Mutating a nanobody against a FeoC-like transcriptional regulator

The target was a FeoC-like transcriptional regulator from Gammaproteobacteria.

Target sequence: MILSKVTAYLRERKRASVQDMSFALAAAPDALQAMLATLERKGRVRRLPAGSACGGGCHKCAPHSVEIYEWVDAG

Starting nanobody, numbered sequentially rather than by an antibody scheme: QVQLQESGGGLVQAGGSLRLSCAVSGIAVHRLWMYWYRQAPGKQRELVAIIADDGRTKYADSAKGRFTISRDNTKNTVYLQMDNLKPEDTAVYYCNAFWNNRNYWGQGTQVTVSS

A model of the two together, with the target as the first chain:
């Protein structure tokens, strides 16, 4: 159930931080991290490199406070 | 190094109130996403409330209308005000900070609500 909510949220938003998802879904960050790891193993999402969250070059968003995931469209 | 210390737990009668505190050191509290969890005996840990770094709050259904998360940046402390307490609220309450992709936890504080 929560996994389907995470999937739907990312499919709609394309990119989101763990914090964004925790707030939107009222879900614990460690539970979200576990679910995102599962989705990543299945190829449904990818974890973005540090500094990616702001469309290439936003330094204040990434290195130490934010883990960003991107939805992978299967076509 | 981010450190958290909970306090304010105790024994209270049903219908009563408690305020939990989570003192934060090592970083300014307004830079953190802060969470309250609880874990009752034999149950999984459950989310109670969230306060975002920008001050927005969110509550689990079990807490809505009775619990209030807040923070005091001057004291570098996050609070959980718990009103109209019920025996079902008996649990160890933990504060948690999520920062730099890491979770930081306090030691927990026991809340016991007698009927």
């Amino acid at each position: 159930m929560i996994l389907s909510k995470v999937t739907a949220y990312l499919r709609e938003r394309k990119r989101a931080s763990v914090q964004d998802m925790s707030f939107a879904l009222a879900a614990a960050p460690d539970a979200l991290q576990a679910m995102l790891a599962t989705l990543e193993r299945k190829g449904r999402v990818r974890r973005l490199p540090a500094g990616s969250a702001c469309g290439g070059g936003c330094h204040k968003c990434a290195p130490h406070s934010v883990e960003i995931y991107e939805w992978v469209d299967a076509g | 190094q981010v450190q958290l210390q909970e306090s304010g737990g105790g024994l209270v009668q049903a219908g009563g109130s408690l305020r939990l505190s989570c003192a934060v050191s090592g970083i300014a509290v307004h830079r953190l996403w802060m969470y309250w969890y609880r874990q009752a005996p034999g149950k999984q840990r459950e989310l109670v409330a969230i306060i975002a770094d920008d001050g927005r709050t969110k509550y689990a259904d079990s807490a809505k209308g009775r619990f209030t998360i807040s923070r005091d940046n001057t004291k570098n402390t996050v609070y959980l005000q718990m009103d109209n307490l019920k025996p079902e609220d008996t649990a160890v309450y933990y504060c948690n900070a999520f920062w730099n992709n890491r979770n930081y936890w306090g030691q927990g504080t026991q809340v016991t609500v007698s009927s």

All structures here were modelled, and the binding outcomes are predictions from those models, not measurements.

1. The first mutant combined R31->S and L32->V in CDR1 with K58->R in CDR2. Neither CDR1 residue had a steady contact, while K58 lay against target F23 and A26 and hydrogen-bonded to the backbone of F23 and A24. In the model, the mutations made the binder stickier, so this mutant became the reference, the best design so far. R58 kept only the F23 contacts, and S31 and V32 gained none, leaving the improvement unexplained.

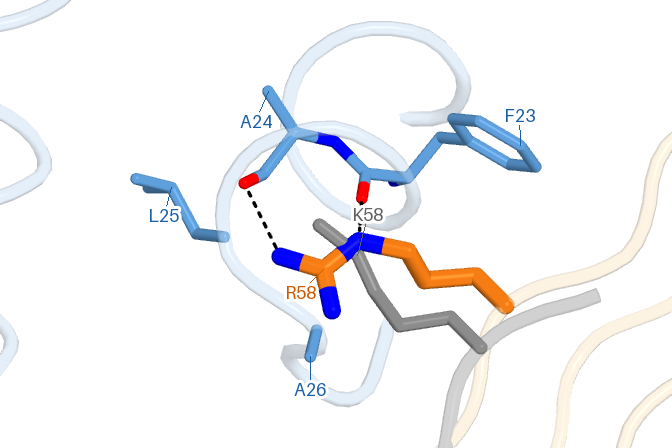
K58->R beside target F23, A24, L25 and A26, with the old side chain gray, the new one orange and target residues blue. Only one of the repeated predictions is pictured each time, with dashes for its possible hydrogen bonds; only those that persist from model to model count as bonds in the text.

2. Next came R58->E and Y59->M in CDR2, with N100->M in CDR3. R58 held target F23, Y59 grazed A26, and N100 brushed H64 and S65. The mutations were predicted to impair binding severely, and no reliable pose emerged. Glutamate cannot donate a hydrogen bond to a backbone carbonyl as arginine can, which may have contributed.

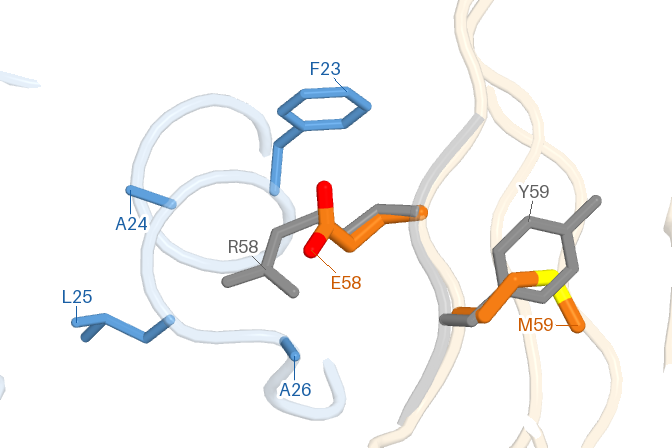
R58->E and Y59->M overlaid on the reference pose, near target F23 through A26.

3. This mutant carried Y35->W in CDR1, T57->S in CDR2 and F98->M in CDR3. Y35 hydrogen-bonded to target S22 and leaned on P29, T57 skimmed F23, and F98 sat against V18, Q19, P29 and Q33. The complex was predicted to bind less tightly than the reference. W35 kept the tyrosine's contacts and added Q19, and S57 still skimmed F23. M98 reached only Q19, however, and binder N101 lost its hydrogen bond to target Q33 and its packing against E67. Losing the ring at 98 was a plausible cause, though it was not isolated.

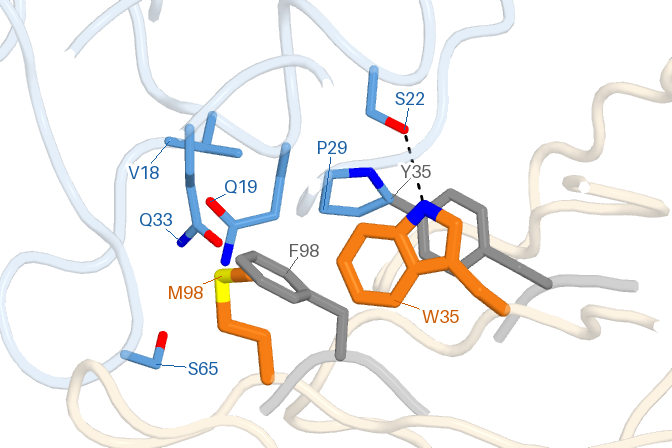
F98->M and Y35->W with target V18, Q19, S22, P29, Q33 and S65.

4. F98->N alone replaced the ring that covered target V18, Q19, P29 and Q33. The modelled interaction lost strength against the reference. N98 made a hydrogen bond to Q19 but none of the former packing. Binder R45 also lost its salt bridge to target D30, and binder N101 its hydrogen bonds to Q33 and E67. A small polar side chain probably could neither cover this patch nor hold the loop in place.

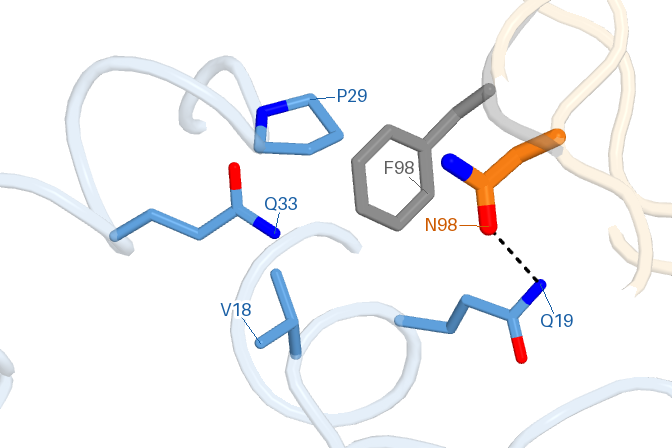
F98->N with target V18, Q19, P29 and Q33.

5. Y35->I, R58->K and N100->H came together. Y35 engaged target S22 and P29, R58 held F23, and N100 lightly touched H64 and S65. The mutations left the binder far less sticky in the prediction, with no dependable pose. Lysine at 58 had docked in the starting design, so I35, with neither ring nor hydroxyl, was a likelier suspect, although H100 could not be excluded.

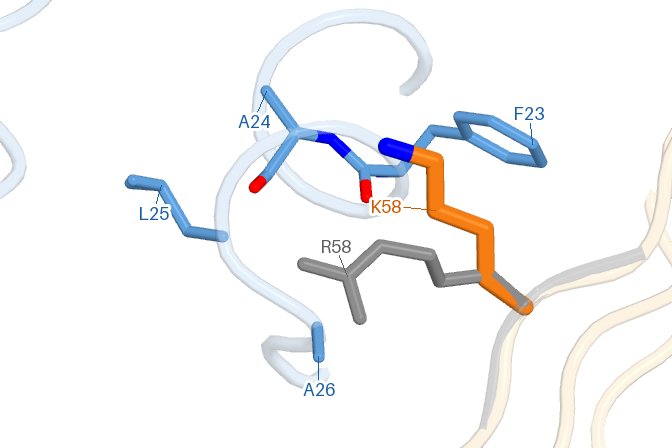
R58->K overlaid on the reference pose, near target F23 through A26.

6. This mutant had V29->I in CDR1, with W99->F and N103->S in CDR3. Only N103 had a steady contact, a hydrogen bond to target Q33. The combination was predicted to improve binding and became the reference. F99 just reached target S65, while I29 and S103 touched nothing consistently. These contacts did not explain the gain, but the bond from N103 appeared dispensable.

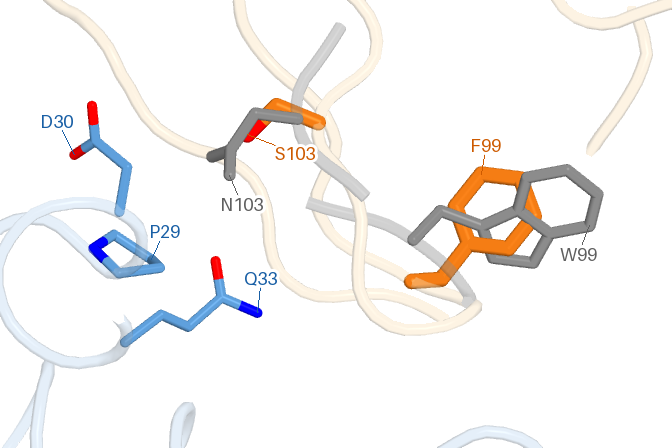
N103->S and W99->F with target P29, D30 and Q33.

7. N101->S changed a CDR3 residue that hydrogen-bonded to target Q33 through its own backbone, and also packed against E67 and bonded to that residue's backbone. The complex was predicted to bind about as tightly as the reference, which stayed in place. S101 kept the Q33 bond and hydrogen-bonded to target R47 and E67, while binder D53 newly touched target K60. One small polar residue apparently stood in for another.

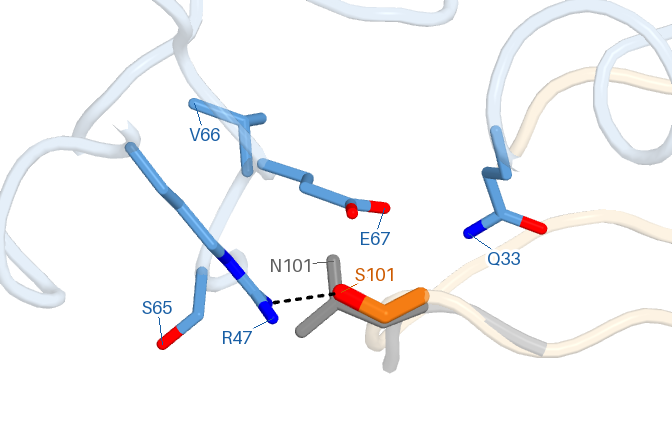
N101->S with target Q33, R47, S65, V66 and E67.

8. I50->K in CDR2 was combined with R58->F and N101->H. I50 and R58 both pressed on target F23, R58 bonded to the backbone of F23 and A24, and N101 engaged Q33 and E67. The computed interaction lost a great deal of strength, and the binder found no convincing pose. Putting a charge into a nonpolar contact while removing a hydrogen-bond donor may have spoiled the F23 site, but blame could not be divided.

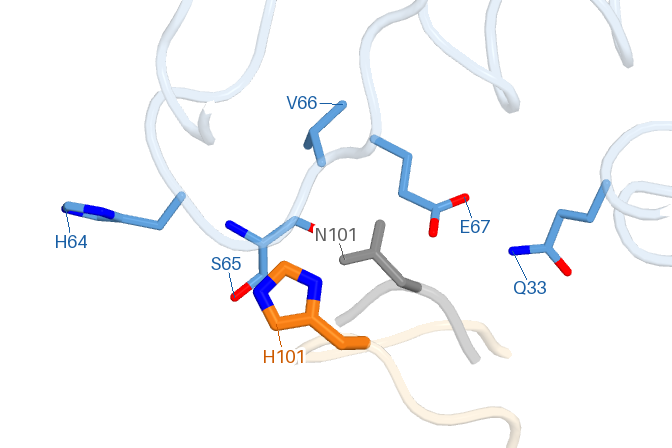
N101->H overlaid on the reference pose, near target Q33 and H64 through E67.

9. N101->Y alone replaced the asparagine that linked target Q33 and E67. It made the modelled binder less sticky. Y101 kept the backbone bond to Q33 and rested on V66 and E67, but no longer hydrogen-bonded to E67. Since both asparagine and serine did, a polar bond probably mattered more here than extra surface.

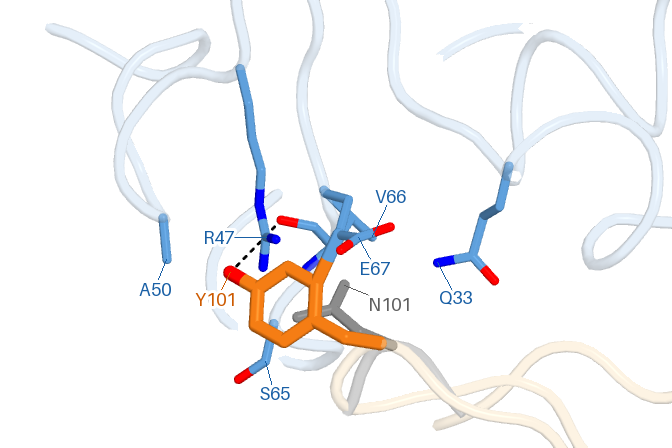
N101->Y with target Q33, R47, A50, S65, V66 and E67.

10. Y35->K alone replaced the tyrosine that bonded to target S22 and packed against S22 and P29. It was predicted to impair binding badly, leaving no trustworthy pose. Aromatic rings pack well against proline, and a flexible, charged lysine was probably a poor substitute in a spot with no acidic partner.

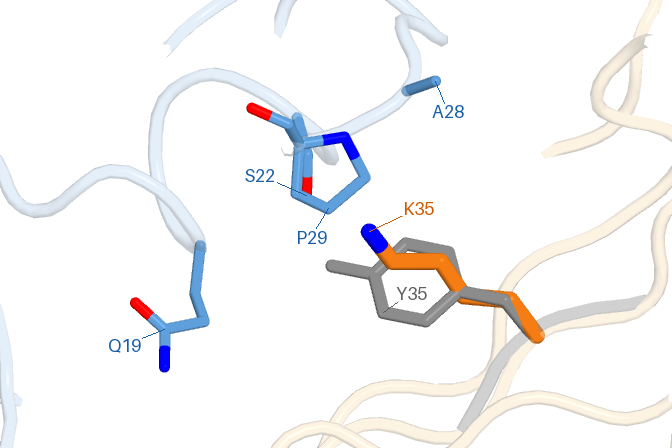
Y35->K overlaid on the reference pose, near target Q19, S22, A28 and P29.

11. This mutant carried Y35->R, R56->S in CDR2, and F98->L. Y35 and F98 shared target P29 and covered S22, V18, Q19 and Q33 between them, while R56 lay against F23. The complex was predicted to bind far less tightly than the reference, and its pose was unresolved. This resembled the result with lysine at 35, although losing the second ring and shortening residue 56 could also have contributed.

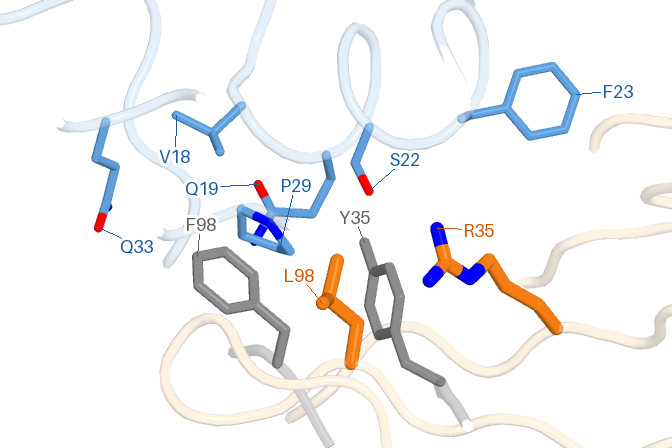
F98->L and Y35->R with target V18, Q19, S22, F23, P29 and Q33.

12. I27->V trimmed a CDR1 residue that had no consistent contact with the target. The predicted interaction gained strength, and this mutant became the reference. V27 only grazed target H64, which hardly explained the gain. The smaller side chain may have let CDR1 settle differently, since binder V32 packed against H64 in this design.

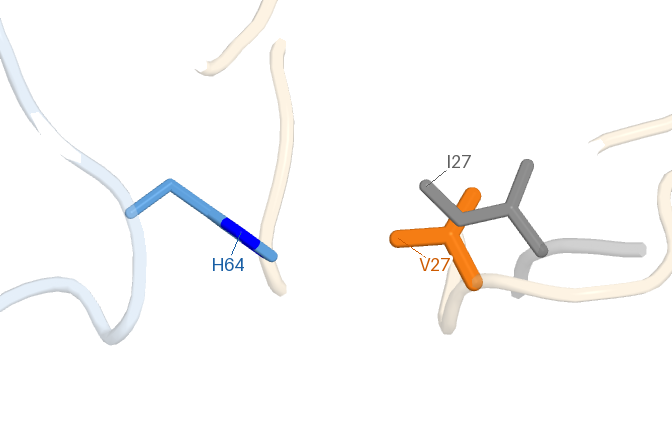
I27->V with target H64.

13. I50->H, R58->W and F98->L altered two residues lying against target F23, plus the ring over V18, Q19, P29 and Q33. They rendered the binder much less sticky in the model, with no credible pose. Disturbing both patches at once may have left too little to anchor it.

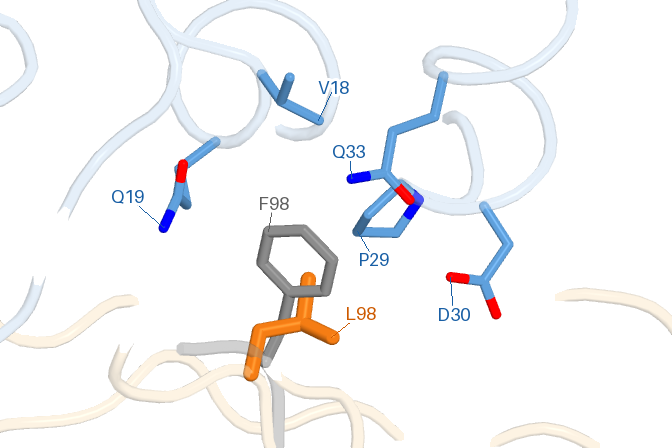
F98->L overlaid on the reference pose, near target V18, Q19, P29, D30 and Q33.

14. V32->A shortened the CDR1 residue now resting on target H64. It was predicted to impair binding sharply. A32 had no steady contact, presumably because its methyl group fell short. The drop was large for so small a contact, so valine may also have supported the loop's shape.

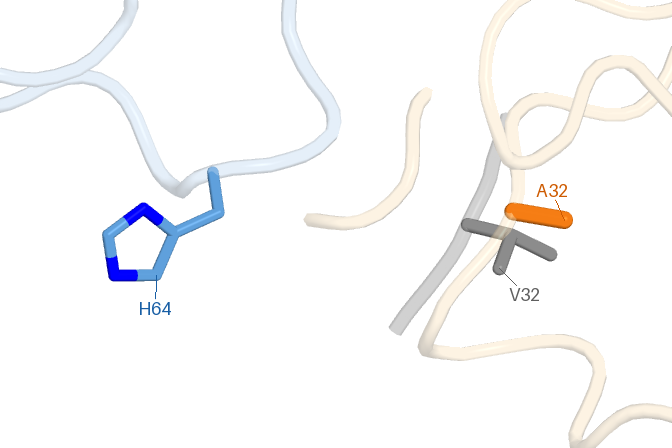
V32->A with target H64.

15. F98->W enlarged the ring over target V18, Q19, P29 and Q33. The complex was predicted to bind about as tightly as the reference, so the mutation was not kept. W98 preserved all those contacts and added D30. The patch seemed to need a broad aromatic face, with no benefit from extra size.

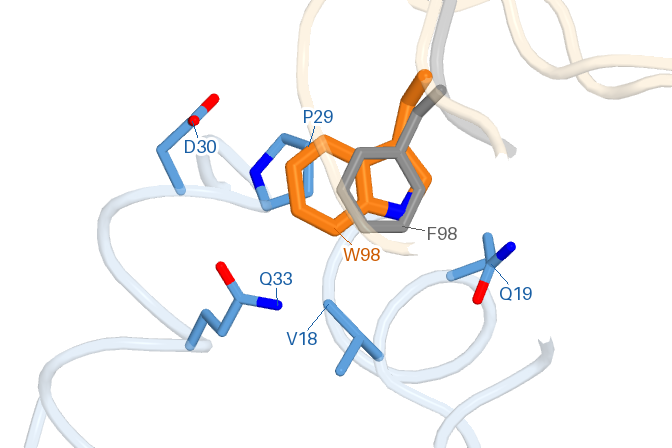
F98->W with target V18, Q19, P29, D30 and Q33.

16. I50->L, R58->H and S103->G came together. I50 and R58 contacted target F23, and S103 by now hydrogen-bonded to target D30. The modelled interaction lost much of its strength, and no reliable pose remained. Even leucine changes the shape presented to F23, histidine lacks arginine's reach, and glycine has no hydroxyl for D30, so any of them could have mattered.

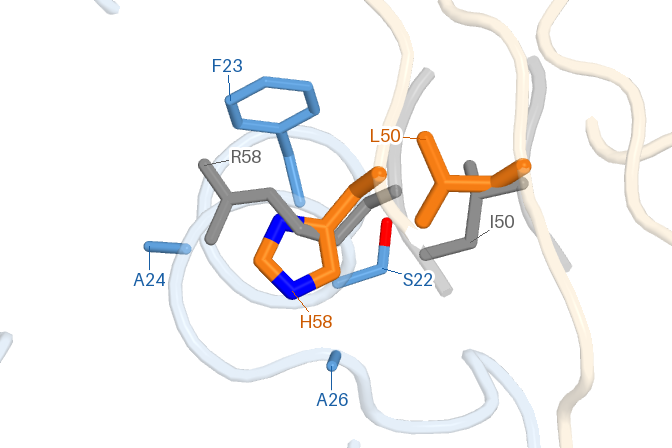
R58->H and I50->L with target S22, F23, A24 and A26.

The best design overall was mutant 12, carrying I27->V, V29->I, R31->S, L32->V, K58->R, W99->F and N103->S. It was predicted to bind far better than the starting nanobody, with moderate confidence in the modelled interface.

Final sequence: QVQLQESGGGLVQAGGSLRLSCAVSGVAIHSVWMYWYRQAPGKQRELVAIIADDGRTRYADSAKGRFTISRDNTKNTVYLQMDNLKPEDTAVYYCNAFFNNRSYWGQGTQVTVSS

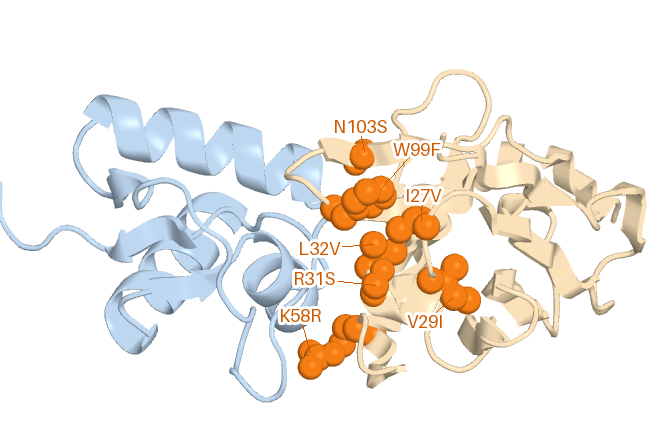
The final complex, with the target pale blue, the binder pale orange and side chains that differ from the start as orange spheres.

The predictions favored aromatic side chains around target P29: tyrosine at binder 35, which also bonded to S22, and phenylalanine or tryptophan at 98, covering V18, Q19 and Q33. They disfavored a positive charge at 35 and a small polar residue at 98.

Target F23 was surrounded by binder W33, I50, R56 and R58, while framework Y37 and L47 covered the target's A26 to A28 stretch. The models favored keeping isoleucine at 50 and a long basic residue at 58. Every mutant that departed from this lost its pose, though each carried several mutations.

Target H64 was met by binder S31, V32 and F99. Here the predictions favored valine over alanine at 32, and over isoleucine at nearby 27. At binder 101, facing target Q33 and E67, they favored a small hydrogen-bonding residue, asparagine or serine, over a bulky tyrosine.